User: The target is 30S ribosomal protein S14 from Bifidobacterium callimiconis.

Target sequence: MTWEKSNEEYQNTVSTFPFTLRNGDSFPNNMSDDGGKSTLYAEGWGQDQAYFYWECSTERYILDNHQTDSAGTQEALNDLRKMTETNWYKTYIEDPDNNFVNDVITPAGLGDVSMLQEFYQSDCIWYRKINNIN

Starting minibinder: GAEKSLDFDYPAAKNREEMVREFLKALEETGDDSPEAKELIELARKFLKDPSSLSKEERKRMNLLMRRIAARYDQGQMPLFR

Computed backbone of the complex, before any changes:
């Protein structure tokens, strides 16, 4: 699909998004155009952009606050678990062994955020660019 | 050095095997000879020869290395595997 069709998919996903952003974040009005507007995008790319942006907002909150806000951290981790149960995750993310739950979410709930940091570092470049974060 | 960028396009990949093949091709073109790049190349070649030959631990290691290497090259696309 074109960038414009993929962006429509993004905007539709945002308009019905089932989870709350954190940190006072808001969704950008449009998905990234870094791939170019003449590029063809796979079906689901716009959904991926919305869910990954939300995931990055949620991971940032946990990384910043897990030592000082236990209740808020557990709520954020529960939302990440619910994310793995969405039709989006089942359709577009390859995780047949529940590695994200077992290796990222569960350890973070016990205070080990090292793997969550890895995902934030690798998967949140656009999120950090939008929010002016290193 | 790392003069070449990682030329990989996740939106064009249709499945895990194709994604690994394209990532391996892009990484080999960079000439990256770091220990993590060498380890990923070995795991990726093993996967592409026979996907069932990788243990769950080897598959998780391959996924982690793809993430770390993509981040090192400031890859603007999000990995779709975990």
């Amino acid at each position: 699909m074109t960038w414009e069709k993929s962006n429509e998919e993004y905007q539709n996903t945002v308009s019905t998004f089932p989870f709350t952003l954190r940190n006072g974040d808001s969704f950008p009005n449009n998905m990234s155009d870094d791939g170019g507007k003449s590029t063809l995008y796979a079906e689901g790319w716009g959904q991926d952009q919305a869910y990954f942006y939300w995931e990055c907002s949620t991971e940032r909150y946990i990384l910043d606050n897990h030592q000082t806000d236990s209740a808020g951290t557990q709520e954020a981790l529960n939302d990440l678990r619910k994310m793995t149960e969405t039709n989006w995750y089942k359709t577009y993310i390859e995780d047949p062994d529940n590695n994200f739950v077992n290796d990222v979410i569960t350890p973070a709930g016990l205070g080990d955020v090292s793997m969550l940091q890895e995902f934030y570092q690798s998967d949140c470049i656009w999120y950090r660019k939008i929010n002016n974060i290193n | 050095g790392a003069e070449k960028s990682l030329d990989f396009d996740y939106p064009a990949a249709k499945n895990r095997e194709e994604m690994v093949r394209e990532f391996l091709k892009a990484l080999e073109e960079t000439g990256d000879d770091s220990p993590e790049a060498k380890e990923l190349i070995e795991l990726a070649r093993k996967f592409l020869k026979d996907p069932s030959s990788l243990s769950k631990e080897e598959r998780k290691r391959m996924n982690l290395l793809m993430r770390r290497i993509a981040a090192r090259y400031d890859q603007g696309q999000m990995p779709l595997f975990r």

Advisor: However plausible, all the structures and binding effects here are predictions, not measurements.

User: Is the K60L+D74Q variant expected to keep, gain or lose binding?

Advisor: It is likely to lose binding. The binder's Lys60, in helix 3, rests against target Asn99 and forms a salt bridge with Asp103, which leucine cannot do. Binder Asp74, in a loop, only grazes target Ile125. The variant cannot be placed reliably, so its contacts are unknown.

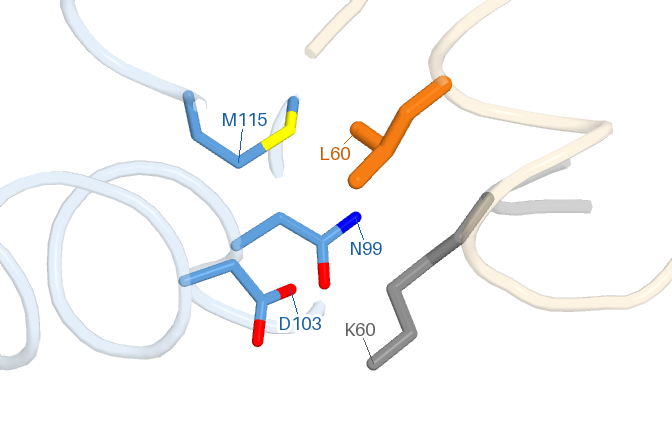
K60L is shown near target Asn99, Asp103 and Met115, with the old side chain gray, the new one orange and target residues blue. Throughout, dashed lines are the polar contacts of just the one model drawn; the text counts only contacts that most of the models share.

User: Tell me what K60A does to affinity.

Advisor: It lowers predicted affinity. Alanine gives up the bridge to target Asp103 and hardly reaches Asn99, while binder Lys56 loses its bridge to target Asp97. This acidic patch seems to want a long, positive side chain.

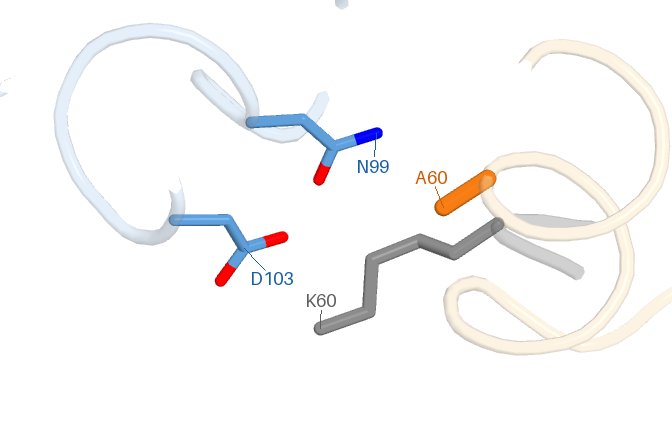
K60A is shown with target Asn99 and Asp103.

User: Should I prioritize M78P when choosing binders to make?

Advisor: Yes, predicted binding rises. Met78, in the binder's C-terminal loop, only brushes target Asp123, whereas proline settles against both Asp123 and Phe52. Its ring probably fits the aromatic surface while stiffening the loop. M78P is carried forward in the best design so far.

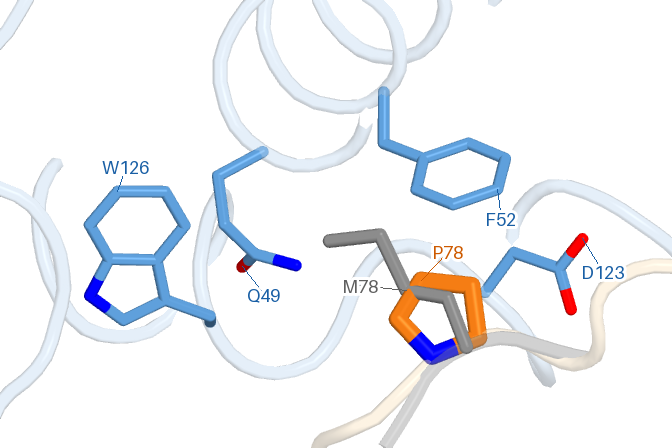
M78P is shown with target Gln49, Phe52, Asp123 and Trp126.

User: Does adding K60R+L64D keep, gain or lose binding?

Advisor: A large loss is predicted. Binder Arg60 retains the bridge to target Asp103 and hydrogen-bonds to Asn99. However, aspartate at binder position 64 loses leucine's contact with target Glu118, and binder Arg67 loses its bridge to target Asp123. Repulsion from the target's Glu118 is a plausible cause, though neither mutation is tested alone.

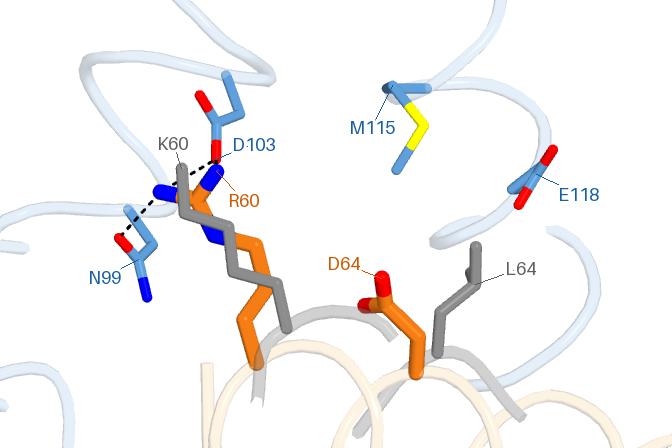
K60R+L64D is shown with target Asn99, Asp103, Met115 and Glu118.

User: What does Q77L+R82Q do to affinity?

Advisor: It lowers computed affinity sharply. The binder's last residue, Arg82, pairs with target Glu55 amid Tyr89, Ile93, Phe100 and Phe119. Glutamine preserves the backbone hydrogen bonds and most of the packing, but loses the salt bridge and the tyrosine contact. Binder position 77 also leaves target Trp45, and the pose shifts, so both mutations may contribute.

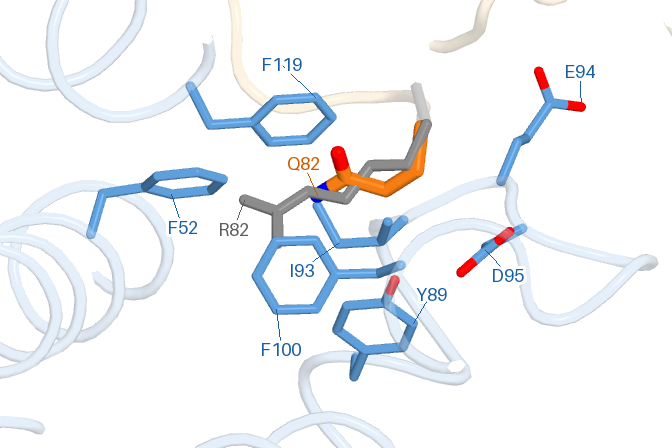
R82Q is shown with target Tyr89, Ile93, Glu94, Phe100 and Phe119.

User: Should I prioritize P11A+R67Q?

Advisor: No, predicted binding falls steeply. The binder's loop residue Pro11 normally lies against target Trp45, while its Arg67, in helix 3, contacts target Phe119 and Ser122 and pairs with Asp123. Losing that charge may matter, but the variant has no dependable modelled pose to check this against.

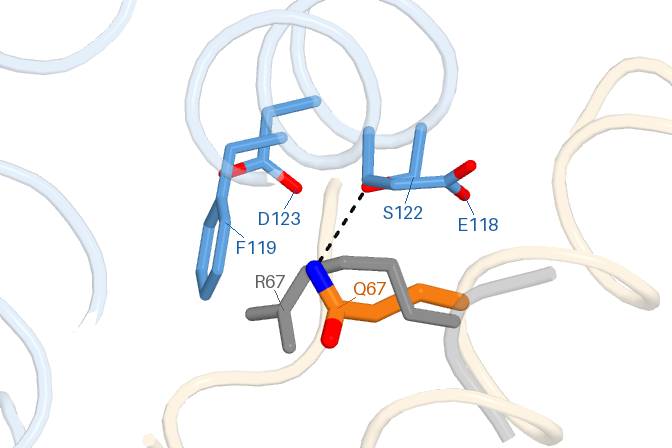
R67Q is shown with target Glu118, Phe119, Ser122 and Asp123.

User: Is D9H expected to keep, gain or lose binding?

Advisor: It is likely to keep it. The binder's loop residue Asp9 only skims target Thr39, and histidine finds no lasting partner. The best design so far still carries just M78P.

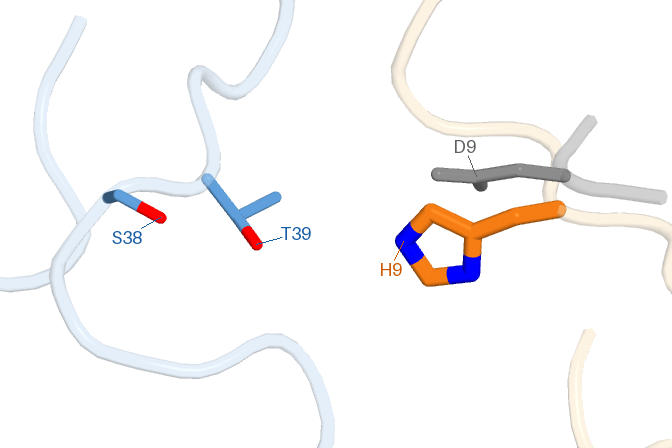
D9H is shown with target Ser38 and Thr39.

User: Tell me how A71G+P78G affects affinity.

Advisor: It lowers modelled affinity. Binder Ala71, in helix 3, sits against target Ser122, and binder Pro78 against target Phe52 and Asp123. The glycines make only glancing contacts and probably loosen both helix and loop. New contacts elsewhere, including binder Gln77 with target Phe52, do not compensate.

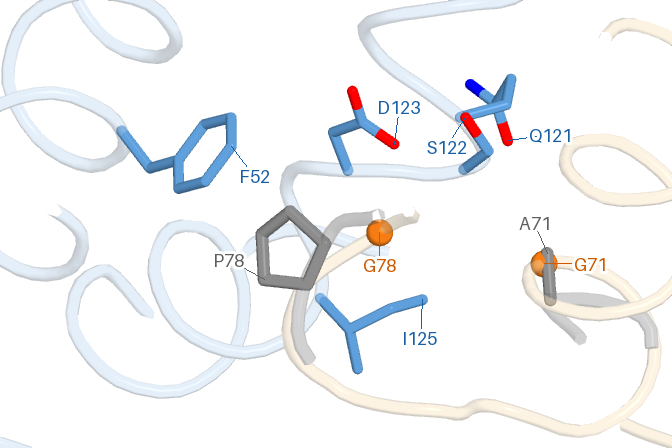
A71G+P78G is shown with target Phe52, Ser122, Asp123 and Ile125.

User: Does A71G+P78R deserve priority?

Advisor: No, predicted binding falls a long way. Binder Arg78 reaches target Trp45, Asp48 and the Glu43 backbone, but abandons Phe52 and Asp123, while binder Gly71 again loses the packing against target Ser122. Both variants share A71G, so arginine appears to suit position 78 even less than glycine, despite its new salt bridge. The contacts alone do not explain why.

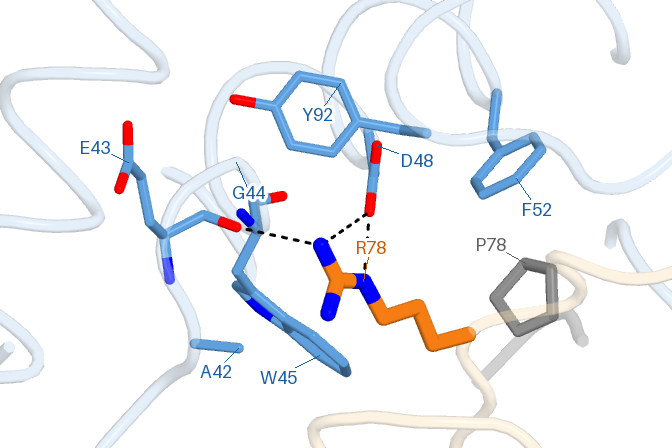
P78R is shown with target Glu43, Trp45, Asp48 and Phe52.

User: Would P11A+R67S keep, gain or lose binding?

Advisor: It is expected to lose a great deal. Binder Ala11 holds on to target Trp45, adding contact with Tyr41 and a backbone hydrogen bond with Ala42. Binder Ser67, short and neutral, loses the packing against target Phe119 and the bridge to Asp123. That makes R67S the likelier cause, though it is not isolated.

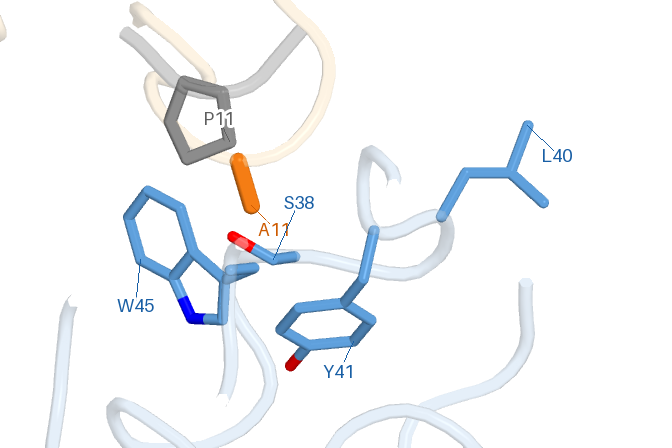
P11A is shown with target Ser38, Leu40, Tyr41 and Trp45.

User: What does G76E+L80N do to affinity?

Advisor: It raises predicted affinity. In the binder's C-terminal loop, Gly76 scarcely reaches the target. Glutamate there pairs with target Lys129, hydrogen-bonds to Ser32 and lies against Trp126, despite the like charge of nearby Asp34. Binder Asn80 trades leucine's contact with target Phe52 for a hydrogen bond to the Tyr92 backbone, keeping the backbone bond with Glu94. Either mutation could supply the gain through these polar contacts, and both join M78P in the best design so far.

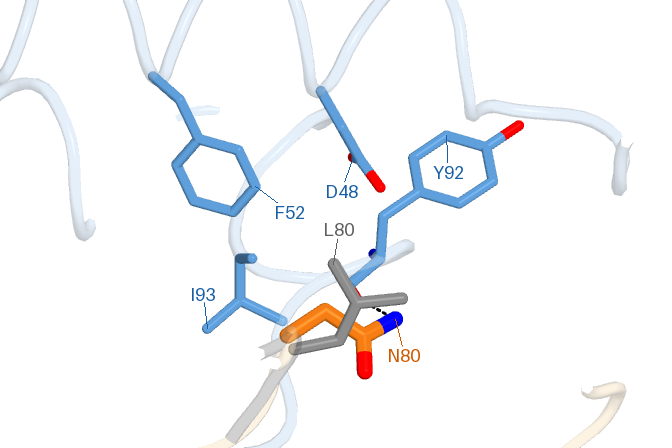
L80N is shown with target Asp48, Phe52, Tyr92 and Ile93.

User: Should I prioritize P11R+Q77W on that background?

Advisor: No, computed binding falls. Binder Pro11 now touches target Thr39, Tyr41 and Trp45 and shares a backbone hydrogen bond with Ala42; arginine retains only the two aromatic contacts. Binder Gln77 touches target Trp45 and hydrogen-bonds to Gln49, but tryptophan moves to Ser122. Binder Glu76 also loses its bond to target Ser32. The larger side chains may fit this region poorly.

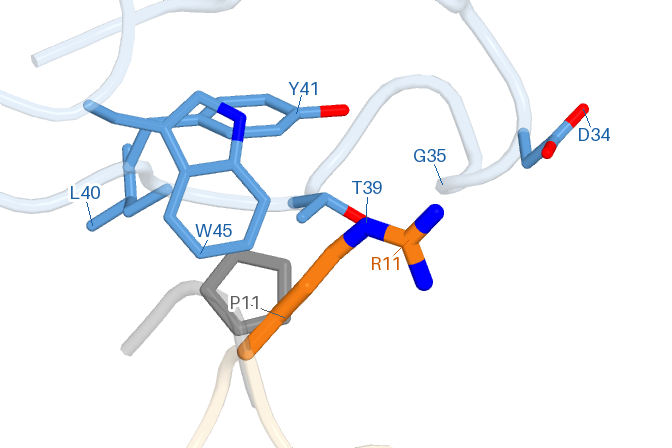
P11R is shown with target Thr39, Tyr41 and Trp45.

User: Is P78A+R82K likely to keep, gain or lose binding?

Advisor: It is likely to lose binding. Binder Lys82 preserves arginine's bridges to target Glu55 and Asp123, though not its contact with Tyr89. Binder Ala78 has no stable contact, and binder Asp74 loses a bridge to target Lys129. With the terminal charge conserved, the missing proline is a reasonable but unproven explanation.

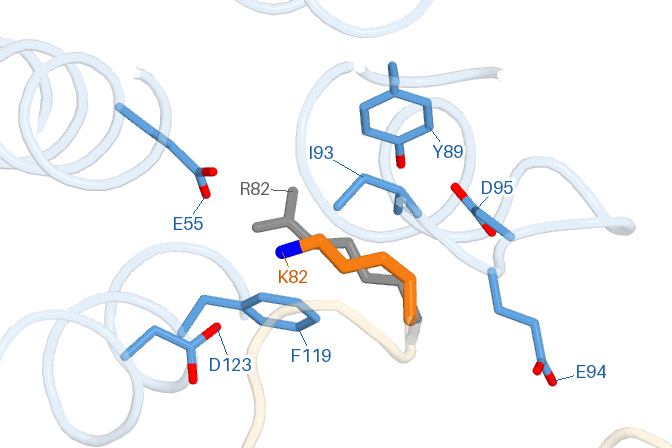
R82K is shown with target Glu55, Tyr89, Phe119 and Asp123.

User: Tell me what E76N does to affinity.

Advisor: It lowers expected affinity. Binder Asn76 hydrogen-bonds to target Asp34 and Lys129, but loses Ser32 and Trp126. The salt bridges from binder positions 74 and 76 to target Lys129 both disappear. Glutamate's interactions apparently outweigh the cost of sitting beside another acid.

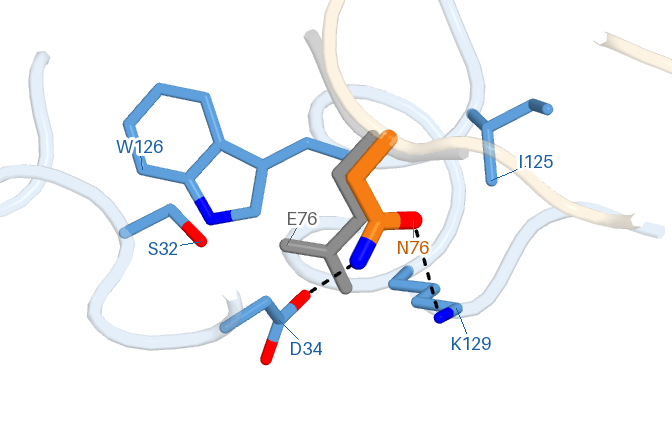
E76N is shown with target Ser32, Asp34, Trp126 and Lys129.

User: Is P11V+R67N one to prioritize?

Advisor: No, predicted binding falls. Binder Val11 reproduces proline's contacts, whereas binder Asn67 only brushes target Phe119 and Asp123 and forms no salt bridge. This again suggests that position 67 needs arginine's reach and charge, although every replacement there comes with a change at position 11.

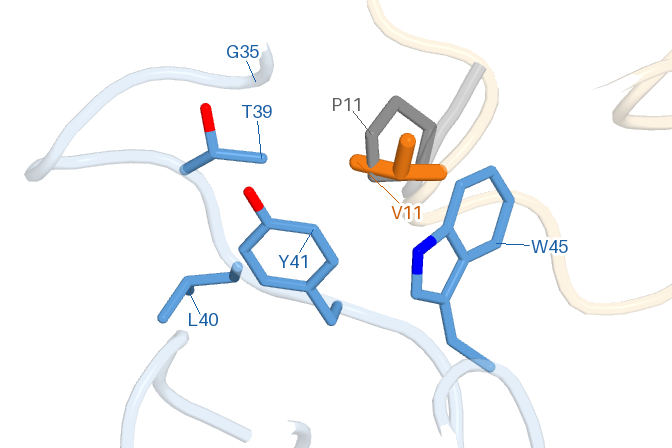
P11V is shown with target Thr39, Tyr41 and Trp45.

User: Does D9A keep, gain or lose binding?

Advisor: It is expected to keep it. Alanine gives up only a faint contact with target Thr39. Binder Arg67 gains packing against target Ser122 and Asp123 without a clear benefit, so the mutation is not carried forward.

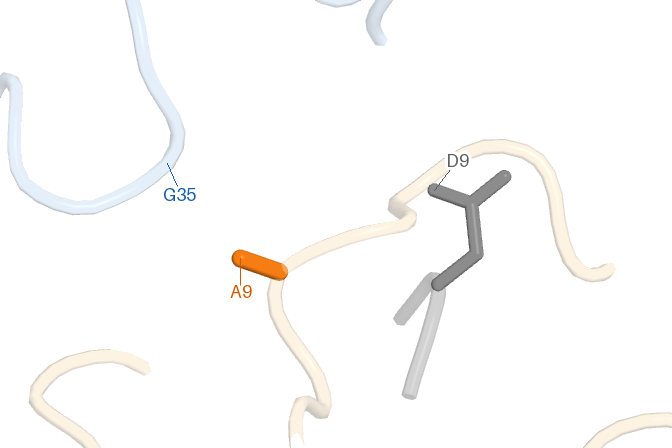
D9A is shown near target Gly35, with the old binder laid onto the new pose.

User: How does Q75N affect affinity?

Advisor: It leaves predicted affinity about the same. Either amide at this binder loop position merely grazes target Ile125. Binder Arg67 gains contact with target Ser122, while binder Asn80 loses its bond to target Tyr92. The best design so far retains Gln75.

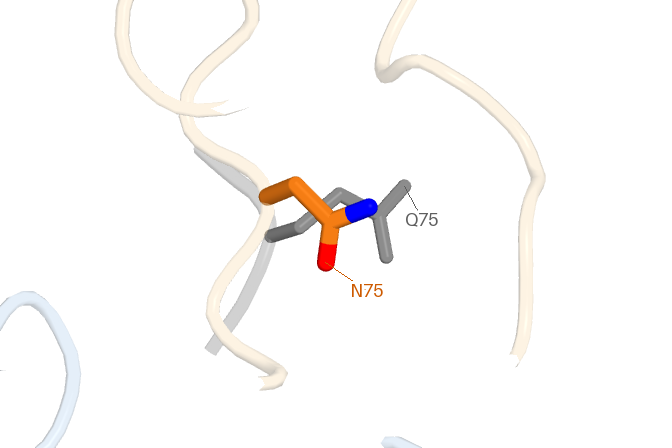
Q75N is shown with no target residue close enough to draw.

User: Should I prioritize D9H+P11G?

Advisor: Yes, predicted binding rises, and both mutations are kept. Binder His9 rests against target Gly35, where aspartate only skimmed Thr39. Binder Gly11 sheds proline's packing but keeps the backbone bond with target Ala42. The binder's other interface loop gains hydrogen bonds, from Glu76 to target Asp34 and from Gln77 to target Ser32 and Trp45. In exchange, binder Gln77 loses target Gln49, and binder Arg82 loses target Tyr89 and Ile93.

Glycine's flexibility may let the loops settle better. D9H alone is neutral on an earlier background, but P11G is never tested alone, so the credit belongs to the pair.

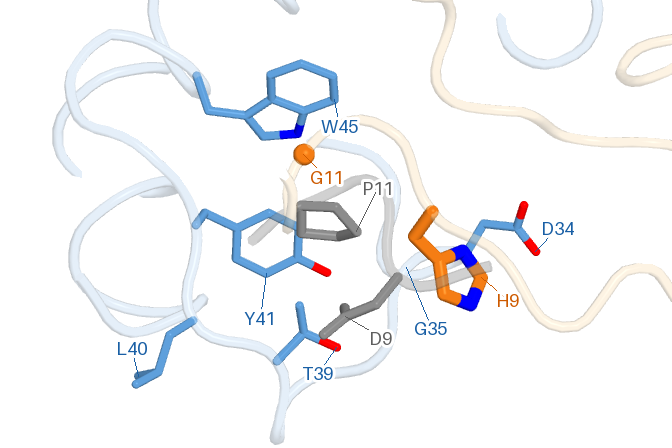
D9H+P11G is shown with target Asp34, Gly35, Thr39, Tyr41 and Trp45.

User: Which design is best overall, and what does this target want from a binder?

Advisor: The best carries D9H+P11G+G76E+M78P+L80N. It is predicted to bind far better than the starting design, with a confidently modelled interface.

Final sequence: GAEKSLDFHYGAAKNREEMVREFLKALEETGDDSPEAKELIELARKFLKDPSSLSKEERKRMNLLMRRIAARYDQEQPPNFR

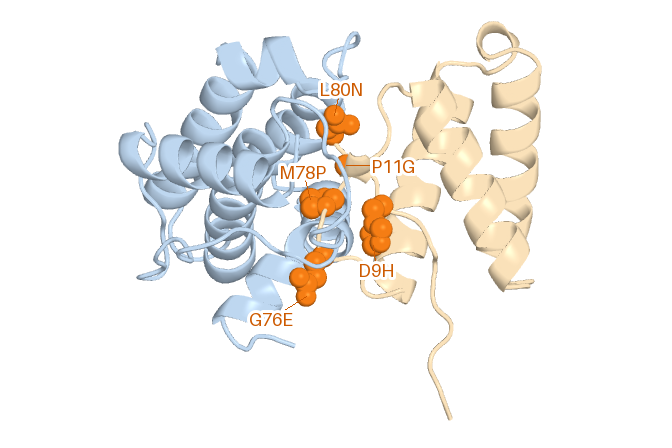
The final complex is shown with the target pale blue, the binder pale orange and the side chains that differ from the start as orange spheres.

The predictions favor long, positive side chains facing the target's acids. On binder helix 3, Lys56, Lys60, Arg67 and Arg68 pair with target Asp97, Asp103, Asp123 and Glu118, respectively. Binder Arg16 pairs with target Glu94, and binder Arg82 reaches target Glu55 while lying against Phe100 and Phe119. Of these binder positions, only 60, 67 and 82 are probed by mutation.

In the binder's C-terminal loop, they favor glutamate at 76 for target Lys129 and proline at 78 for target Phe52. The amides at binder positions 77 and 80 supply hydrogen bonds around target Trp45 and Tyr92, and the loop's backbone bonds to target Glu94. In the binder's N-terminal loop, histidine at 9 with glycine at 11 is favored, while single changes at 9 or 75 matter little.

The predictions argue against removing positive charge at binder position 60 or negative charge at 76. On the less direct evidence of paired mutations, they also discourage neutral residues at 67 and 82, an acid at 64, glycine at 71, large hydrophobic side chains at 77 and replacing Pro78.